# Fitting an antibody Fv to a PF09413 family protein

The site on this PF09413 family protein from Bacteroidota poses a problem of mixed chemistry. Its helices and adjoining loops set acidic and basic side chains among hydrophobic ones, so a binder has to cover greasy surface while giving nearby charges suitable partners. All structures and outcomes here are model predictions, and none has been checked by experiment.

Target sequence: MKTVTLTYCKNGIEAHRIQAVLEEQGILSILQNENMTQLMPIPGFEIPILVDEKDLEQAKTILRDLFPEKMIGDESINYF

Starting Fv: VH: QVQLQQSGTELKKPGASVKISCKATGYTFTKSFMEWIKQRPGHGLEWIGEIMAYKGLTNYNENFKGKATFTANTSSNTVYMQLSSLTSEDSAVYYCAREKAYIRLAYWGQGTLVTVSA VL: DIVMTQSQKFMSTSVGDRVSVTCKASQNIYNYLAWYQEKPGQSPKTLIYSASNRFSGVPDRFTGSASGTDFTLTITNVQSEDLAEYFCQQGYDDTLTFGGGTKLEIK

Modelled complex:
Amino acid sequence: MKTVTLTYCKNGIEAHRIQAVLEEQGILSILQNENMTQLMPIPGFEIPILVDEKDLEQAKTILRDLFPEKMIGDESINYF
Amino acid sequence: QVQLQQSGTELKKPGASVKISCKATGYTFTKSFMEWIKQRPGHGLEWIGEIMAYKGLTNYNENFKGKATFTANTSSNTVYMQLSSLTSEDSAVYYCAREKAYIRLAYWGQGTLVTVSA
Amino acid sequence: DIVMTQSQKFMSTSVGDRVSVTCKASQNIYNYLAWYQEKPGQSPKTLIYSASNRFSGVPDRFTGSASGTDFTLTITNVQSEDLAEYFCQQGYDDTLTFGGGTKLEIK
């Protein structure tokens, strides 16, 4: 089904920590461009976490509770 | 029920190395991080670093780079920490602790006493 | 590194009292603060996570609260088994850091 961006992570440690939490809550996620970031770290470049659109609101609730800084700033501006 | 069983007490001489094991039992394999913590009287608790065995991801406290090395054996659900070039400053109780969902140090091992003396 | 300061190293109280253990972060850590209890001869145990949520099995006389970078563990109706060292821990940064601990003595 359609995947949507949940949030952005500064590095692989943060990305995998959030992904592990989502998985323990039954939410599948995809780390976009992780291989490129690991191979060629680019300062300021972030790793998007994608979820199924149907899971987005549940995933946002998890972030709001457990990673609240990821919910500051909004859902409207993404750098593609 | 999650349990973390650490290897037993170690008595070592300065300059030696030691390898501490932490075996997880009673859970379904997960991608969560395993943390390592040092406790010395008068110095409180110090975070050494963490390992996520599934991907081999490690993150070390800068103060322990070159001192501590993490490895894992995923088939036995065991992680290891090796401490090199031991000095008396390495005498401490060392804990492993497992991250669960929203809790960084949810489950703690029983601790491993390492004593370094000449 | 984010410094976590527990300004009181020792506190003395009596059964039935109310006591507050404080912890101050050197920068904003949002709700990435946990409280641990270490009883003599035992491994540390989680009391509070995400600043204010009780871990499973923790009595409701333990509460966590936050105001900016000031965090508080409050114990009401103190019991003799509450004799322990209490420490805070931040998990906001890539490097976890702990407060220096507060030893609670029960008279």

Binder residues are marked HC (heavy chain) or LC (light chain) and numbered sequentially along each chain, not by an antibody numbering scheme. At the start, the HC faced the target helix running through I13, H16, R17, E23 and E24, while the LC lay mainly against target D65 to I72. Each variant was built on the best design so far and compared with it.

## HC R104->G

HC R104, in CDR-H3, packed against target R17, putting two positive charges close together. The calculation disfavored its mutation to glycine, and the starting design was retained. The variant had no reliably predicted binding pose. The arginine's packing or its support of the loop may have outweighed any repulsion, though glycine's flexibility could also have been responsible.

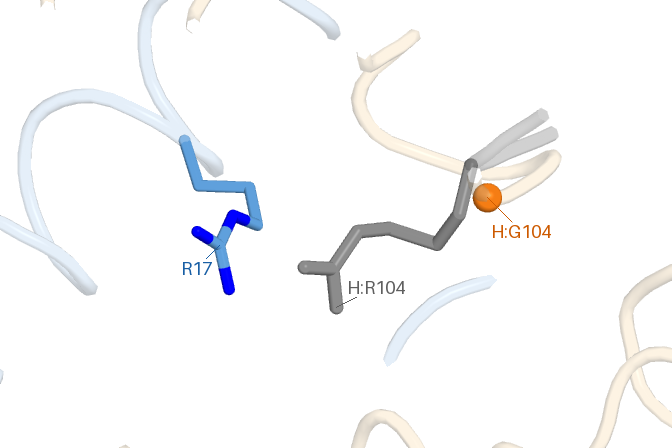
HC R104->G beside target R17, with the old side chain in gray, the new one in orange and target residues in blue. Only one of the repeated predictions is pictured each time, with dashes for its possible hydrogen bonds; the text goes by what most predictions agree on, which may be fewer bonds.

## HC M52->Q and LC Y30->W

HC M52, in CDR-H2, rested on target H16, and LC Y30, in CDR-L1, on target E69 and I72. Together these mutations were favored by the calculation, and both were carried forward. The glutamine only grazed H16, while the tryptophan kept the tyrosine's contacts and added P68. A broader ring suits a proline surface, and a polar amide tolerates exposure better than methionine, but this variant could not separate the two effects.

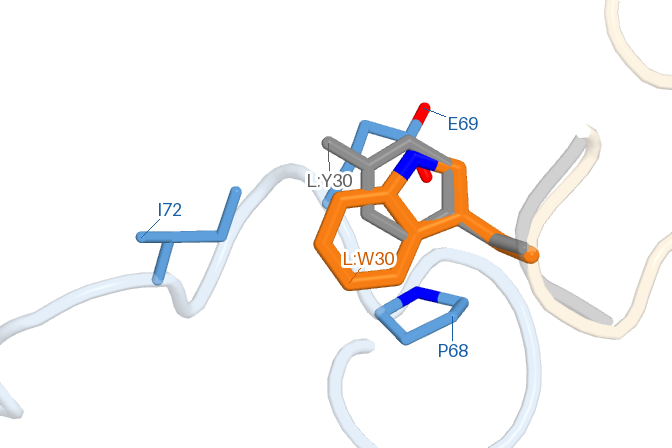
LC Y30->W with target P68, E69 and I72.

## HC F33->W

In CDR-H1, HC F33 lay across target I13, H16 and R17. The calculation had no real preference between it and tryptophan, so phenylalanine stayed. The larger ring touched I13 and R17 but no longer H16, suggesting that extra aromatic area found no additional use here.

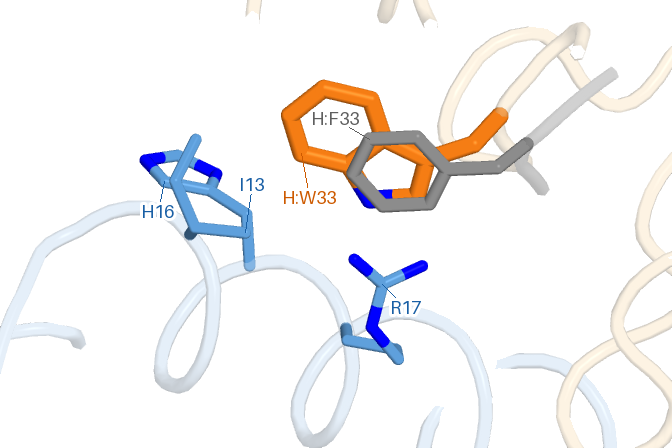
HC F33->W with target I13, H16 and R17.

## LC Y32->H

LC Y32, in CDR-L1, packed against target F67, P68 and E69, and hydrogen-bonded to E69 and the backbone of L66. Histidine was favored by the calculation, making this the best design so far.

The smaller ring kept the packing on F67 and E69 and the hydrogen bond to E69. It gave up P68 and L66, and HC A101 stopped packing on target E24. Histidine may fit more comfortably beside the carboxylate, but the contacts alone do not explain the gain.

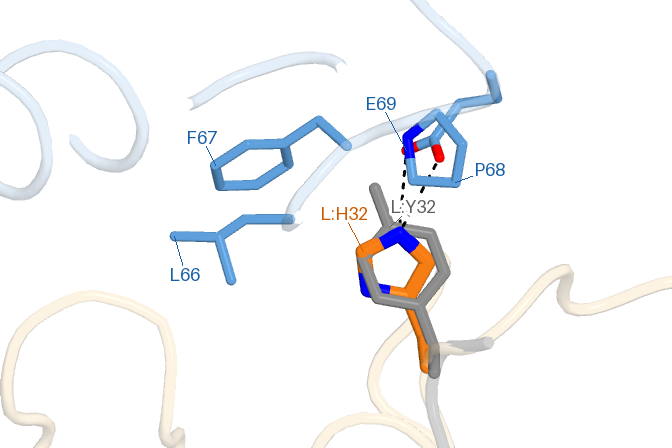
LC Y32->H with target L66, F67, P68 and E69.

## HC Y102->G

HC Y102, in CDR-H3, leaned on target L66. Removing its side chain was favored by the calculation, and the glycine was kept. It made only glancing contact with target V21, E24 and L66. The ring may have crowded this spot, or glycine may have allowed a backbone shape that seated the loop better.

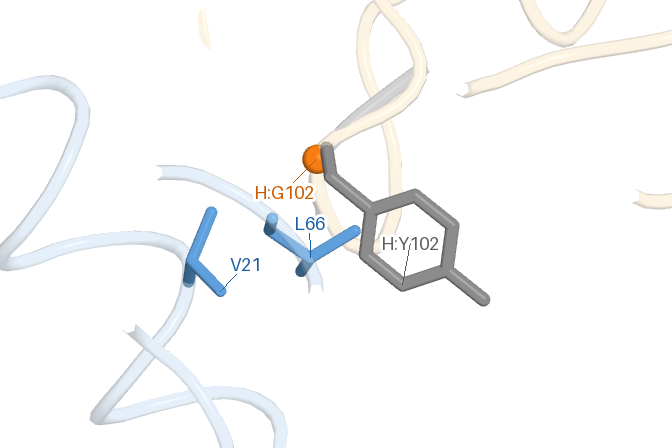
HC Y102->G with target V21 and L66.

## HC F33->L and LC N31->I

HC F33 covered target I13, H16 and R17, while LC N31, in CDR-L1, touched target P68 and hydrogen-bonded to the backbone of D65. The calculation disfavored the pair, and neither mutation was adopted.

Leucine held I13 and R17 but lost H16. Isoleucine packed on L66 and P68 but could not donate the side-chain hydrogen bond. Elsewhere, HC Y27 lost its hydrogen bond to target E24, HC K31 its packing on target E23, and HC K55 its salt bridge to target E34. Since HC W33 had lost H16 without penalty, that contact alone seems an unlikely cause, but neither mutation can be singled out.

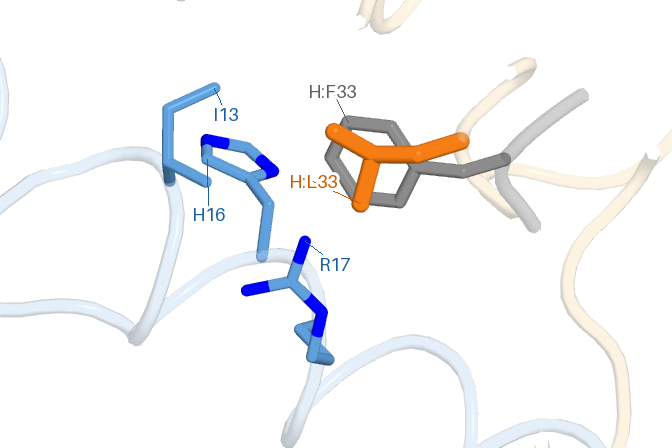
HC F33->L with target I13, H16 and R17.

## HC G102->F

HC G102 lay lightly against target V21, E24 and L66. Phenylalanine in its place was disfavored by the calculation, so glycine remained. The ring packed on target L66 and F67, while the salt bridge from HC K55 to target E34 disappeared. Both aromatics had now fared worse than glycine despite finding hydrophobic partners, which suggests that the loop needed room or flexibility more than packing.

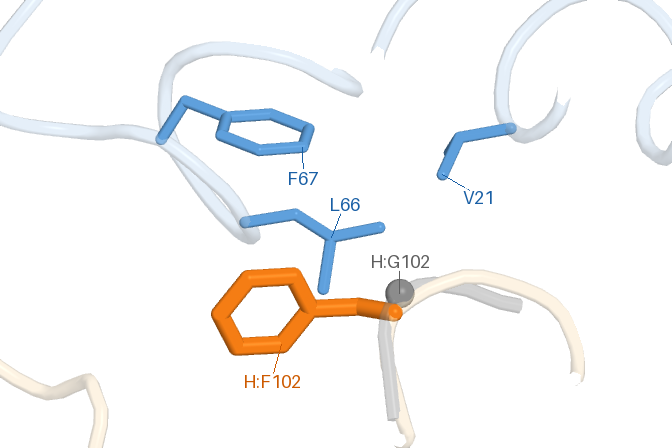
HC G102->F with target V21, L66 and F67.

## HC E99->L and HC R104->K

Both CDR-H3 residues packed against target R17, and HC E99 also formed a salt bridge with it. This variant was strongly disfavored by the calculation and was discarded.

Neither new side chain held a steady contact with the target. HC E35 lost its own salt bridge to R17, and HC Y27 its hydrogen bond to target E24. HC K31 traded its salt bridge with target E23 for a backbone hydrogen bond and packing on target Q19 and A20. Removing a countercharge probably unsettled the network around R17, although the lysine may share the blame.

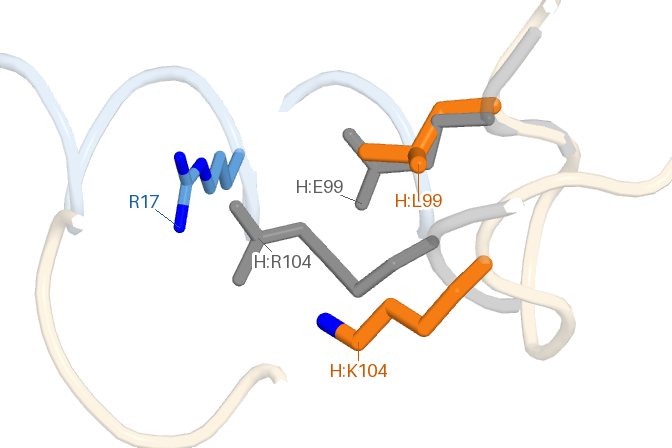
HC E99->L and HC R104->K around target R17.

## LC W30->Y

LC W30 spanned target P68, E69 and I72. The return to tyrosine was neither favored nor disfavored by the calculation, and tryptophan stayed. Tyrosine kept E69 and I72 without reaching P68, so that extra contact appeared dispensable. This hints that HC M52->Q contributed to the earlier paired gain, though the surrounding design had since changed.

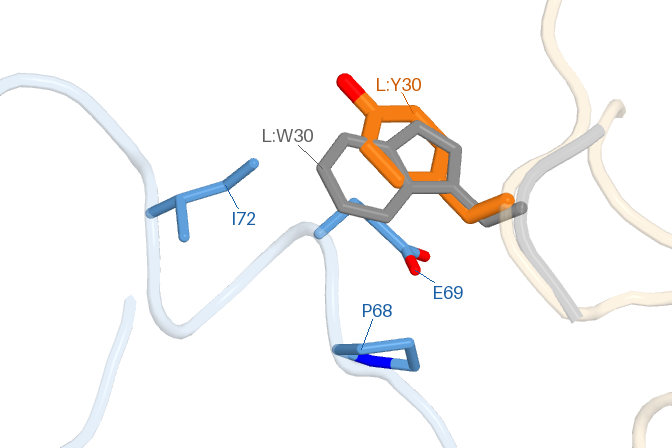
LC W30->Y with target P68, E69 and I72.

## HC E99->D and HC A101->F

HC E99 packed on target R17 and paired with its charge, while the backbone of HC A101 hydrogen-bonded to target E24. The calculation rated the variant about level with the best design so far, and it was not carried forward.

Aspartate preserved the salt bridge without the packing. Phenylalanine kept the backbone bond and packed on E24, and HC K31 gained contact with target A20. Charge at HC 99 may matter more than length, unless the added packing masked a cost.

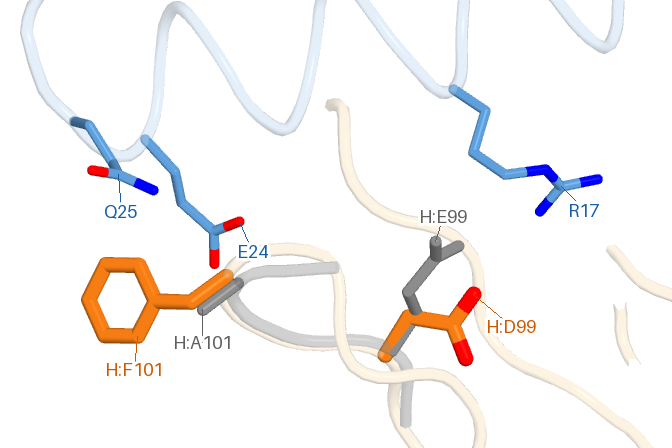
HC E99->D and HC A101->F with target R17, E24 and Q25.

## HC S32->T and LC H32->S

HC S32, in CDR-H1, now only brushed target A20 and E24, whereas LC H32 packed on target F67 and E69 and hydrogen-bonded to E69. The combination was disfavored by the calculation and dropped.

The threonine stayed as peripheral as its predecessor, but the new LC serine made no lasting target contact. HC Y27 also lost its bond to target E24. Serine was probably too short to stand in for the ring, though a cost from threonine cannot be excluded.

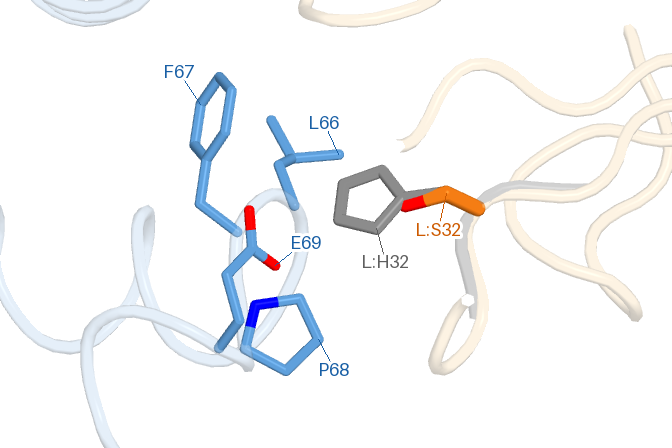
LC H32->S with target L66, F67, P68 and E69.

## HC Q52->T

HC Q52 made only slight contact with target H16. The calculation was indifferent to threonine, and glutamine was retained. Threonine had no persistent target contact, while HC K31 picked up target A20 and HC L57 picked up target I13. Direct contact from this position seemed unnecessary.

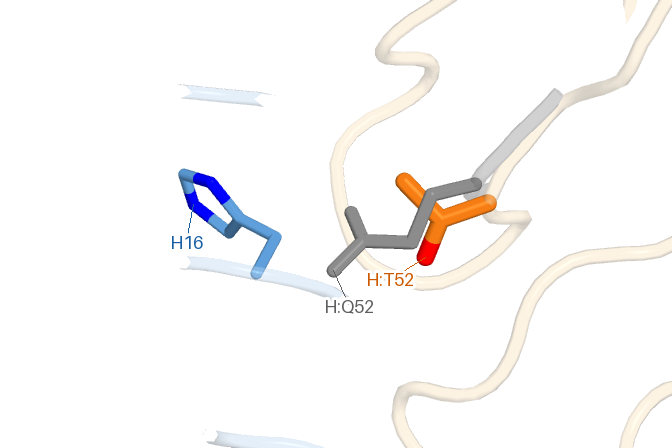
HC Q52->T near target H16.

## HC K55->T

HC K55, in CDR-H2, packed on target H16 and formed a salt bridge with target E34. Threonine came out about even in the calculation, leaving lysine in place. The shorter residue just skimmed H16 and had no charge to offer E34. That ion pair was probably worth little, as is common where water competes for both partners.

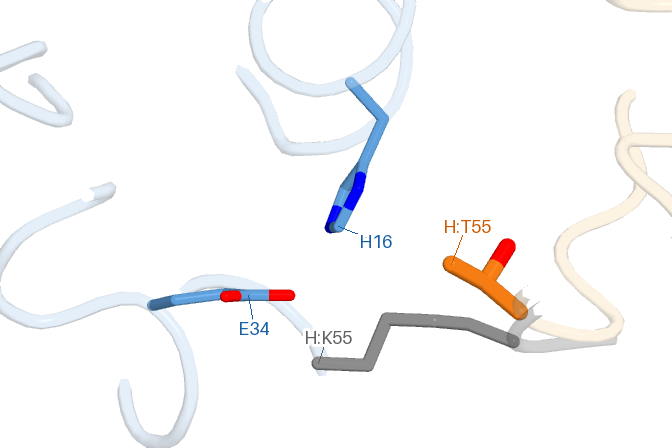
HC K55->T with target H16 and E34.

## HC K31->N and HC K100->R

HC K31, in CDR-H1, packed on target E23 and made a salt bridge to it, while HC K100, in CDR-H3, scarcely reached target E24. The calculation neither favored nor disfavored the pair, so both lysines stayed.

Asparagine hydrogen-bonded to E23 and packed on target A20, and arginine remained marginal at E24. The HC Y27 bond to target E24 and the HC K55 bridge to target E34 were lost. A neutral donor apparently served E23 adequately in this combination.

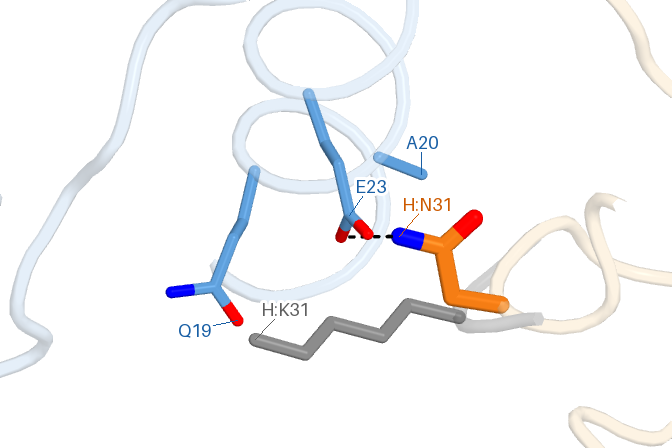
HC K31->N with target Q19, A20 and E23.

## HC S32->P and HC K55->Y

HC S32 sat at the fringe of target A20 and E24, and HC K55 engaged target H16 and E34. These mutations made no clear difference in the calculation and were not kept. Proline was similarly peripheral, while tyrosine packed on H16 without the salt bridge, again suggesting that E34 was an optional partner.

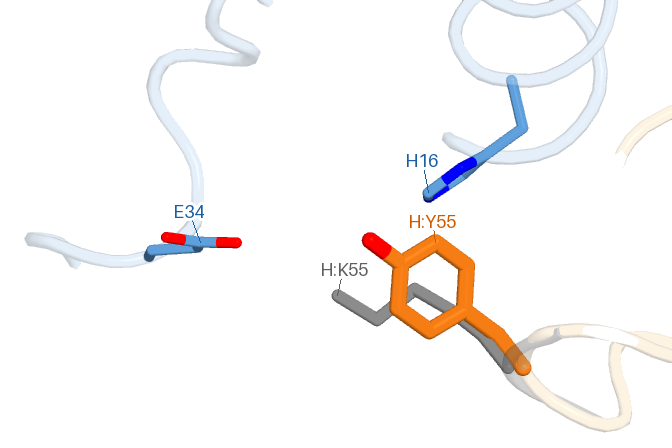
HC K55->Y with target H16 and E34.

## The resulting design

The best design overall carried HC M52->Q, HC Y102->G, LC Y30->W and LC Y32->H. The calculation strongly favored it over the start, and its interface was predicted with confidence.

Final Fv: VH: QVQLQQSGTELKKPGASVKISCKATGYTFTKSFMEWIKQRPGHGLEWIGEIQAYKGLTNYNENFKGKATFTANTSSNTVYMQLSSLTSEDSAVYYCAREKAGIRLAYWGQGTLVTVSA VL: DIVMTQSQKFMSTSVGDRVSVTCKASQNIWNHLAWYQEKPGQSPKTLIYSASNRFSGVPDRFTGSASGTDFTLTITNVQSEDLAEYFCQQGYDDTLTFGGGTKLEIK

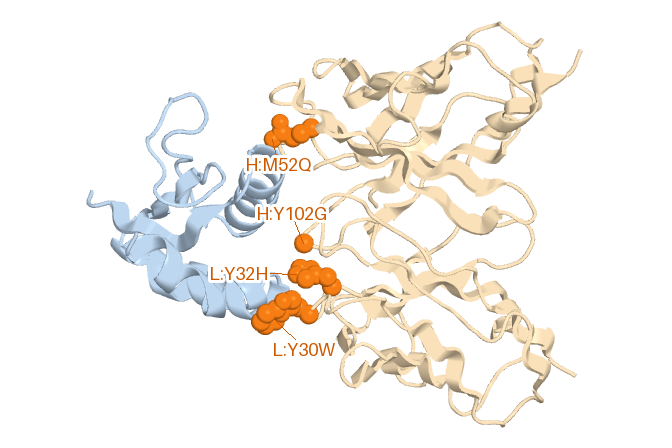
The whole final complex, with the target in pale blue, the binder in pale orange and side chains that differ from the start as orange spheres.

## What this target wants from a binder

The predictions favor surrounding target R17 with acids, here HC E35, E50 and E99, while keeping HC R104 beside it despite the like charge. They also favor an aromatic at HC 33 over target I13 and R17.

On the LC side, the preferred arrangement has histidine at LC 32 against target F67 and E69, and tryptophan or tyrosine at LC 30 over target E69 and I72. LC N31 supplies a hydrogen bond to the target D65 backbone. LC Y92 on target E69 and LC D94 at target K10 and N11 persisted but were never varied.

Near target L66, the predictions favor glycine at HC 102 over an aromatic ring. HC 31, 52 and 55 appear more tolerant. They argue against stripping the HC 104 side chain and, less certainly because these mutations came in pairs, against removing the HC 99 charge, shrinking LC 32 to serine, or making HC 33 and LC 31 aliphatic together.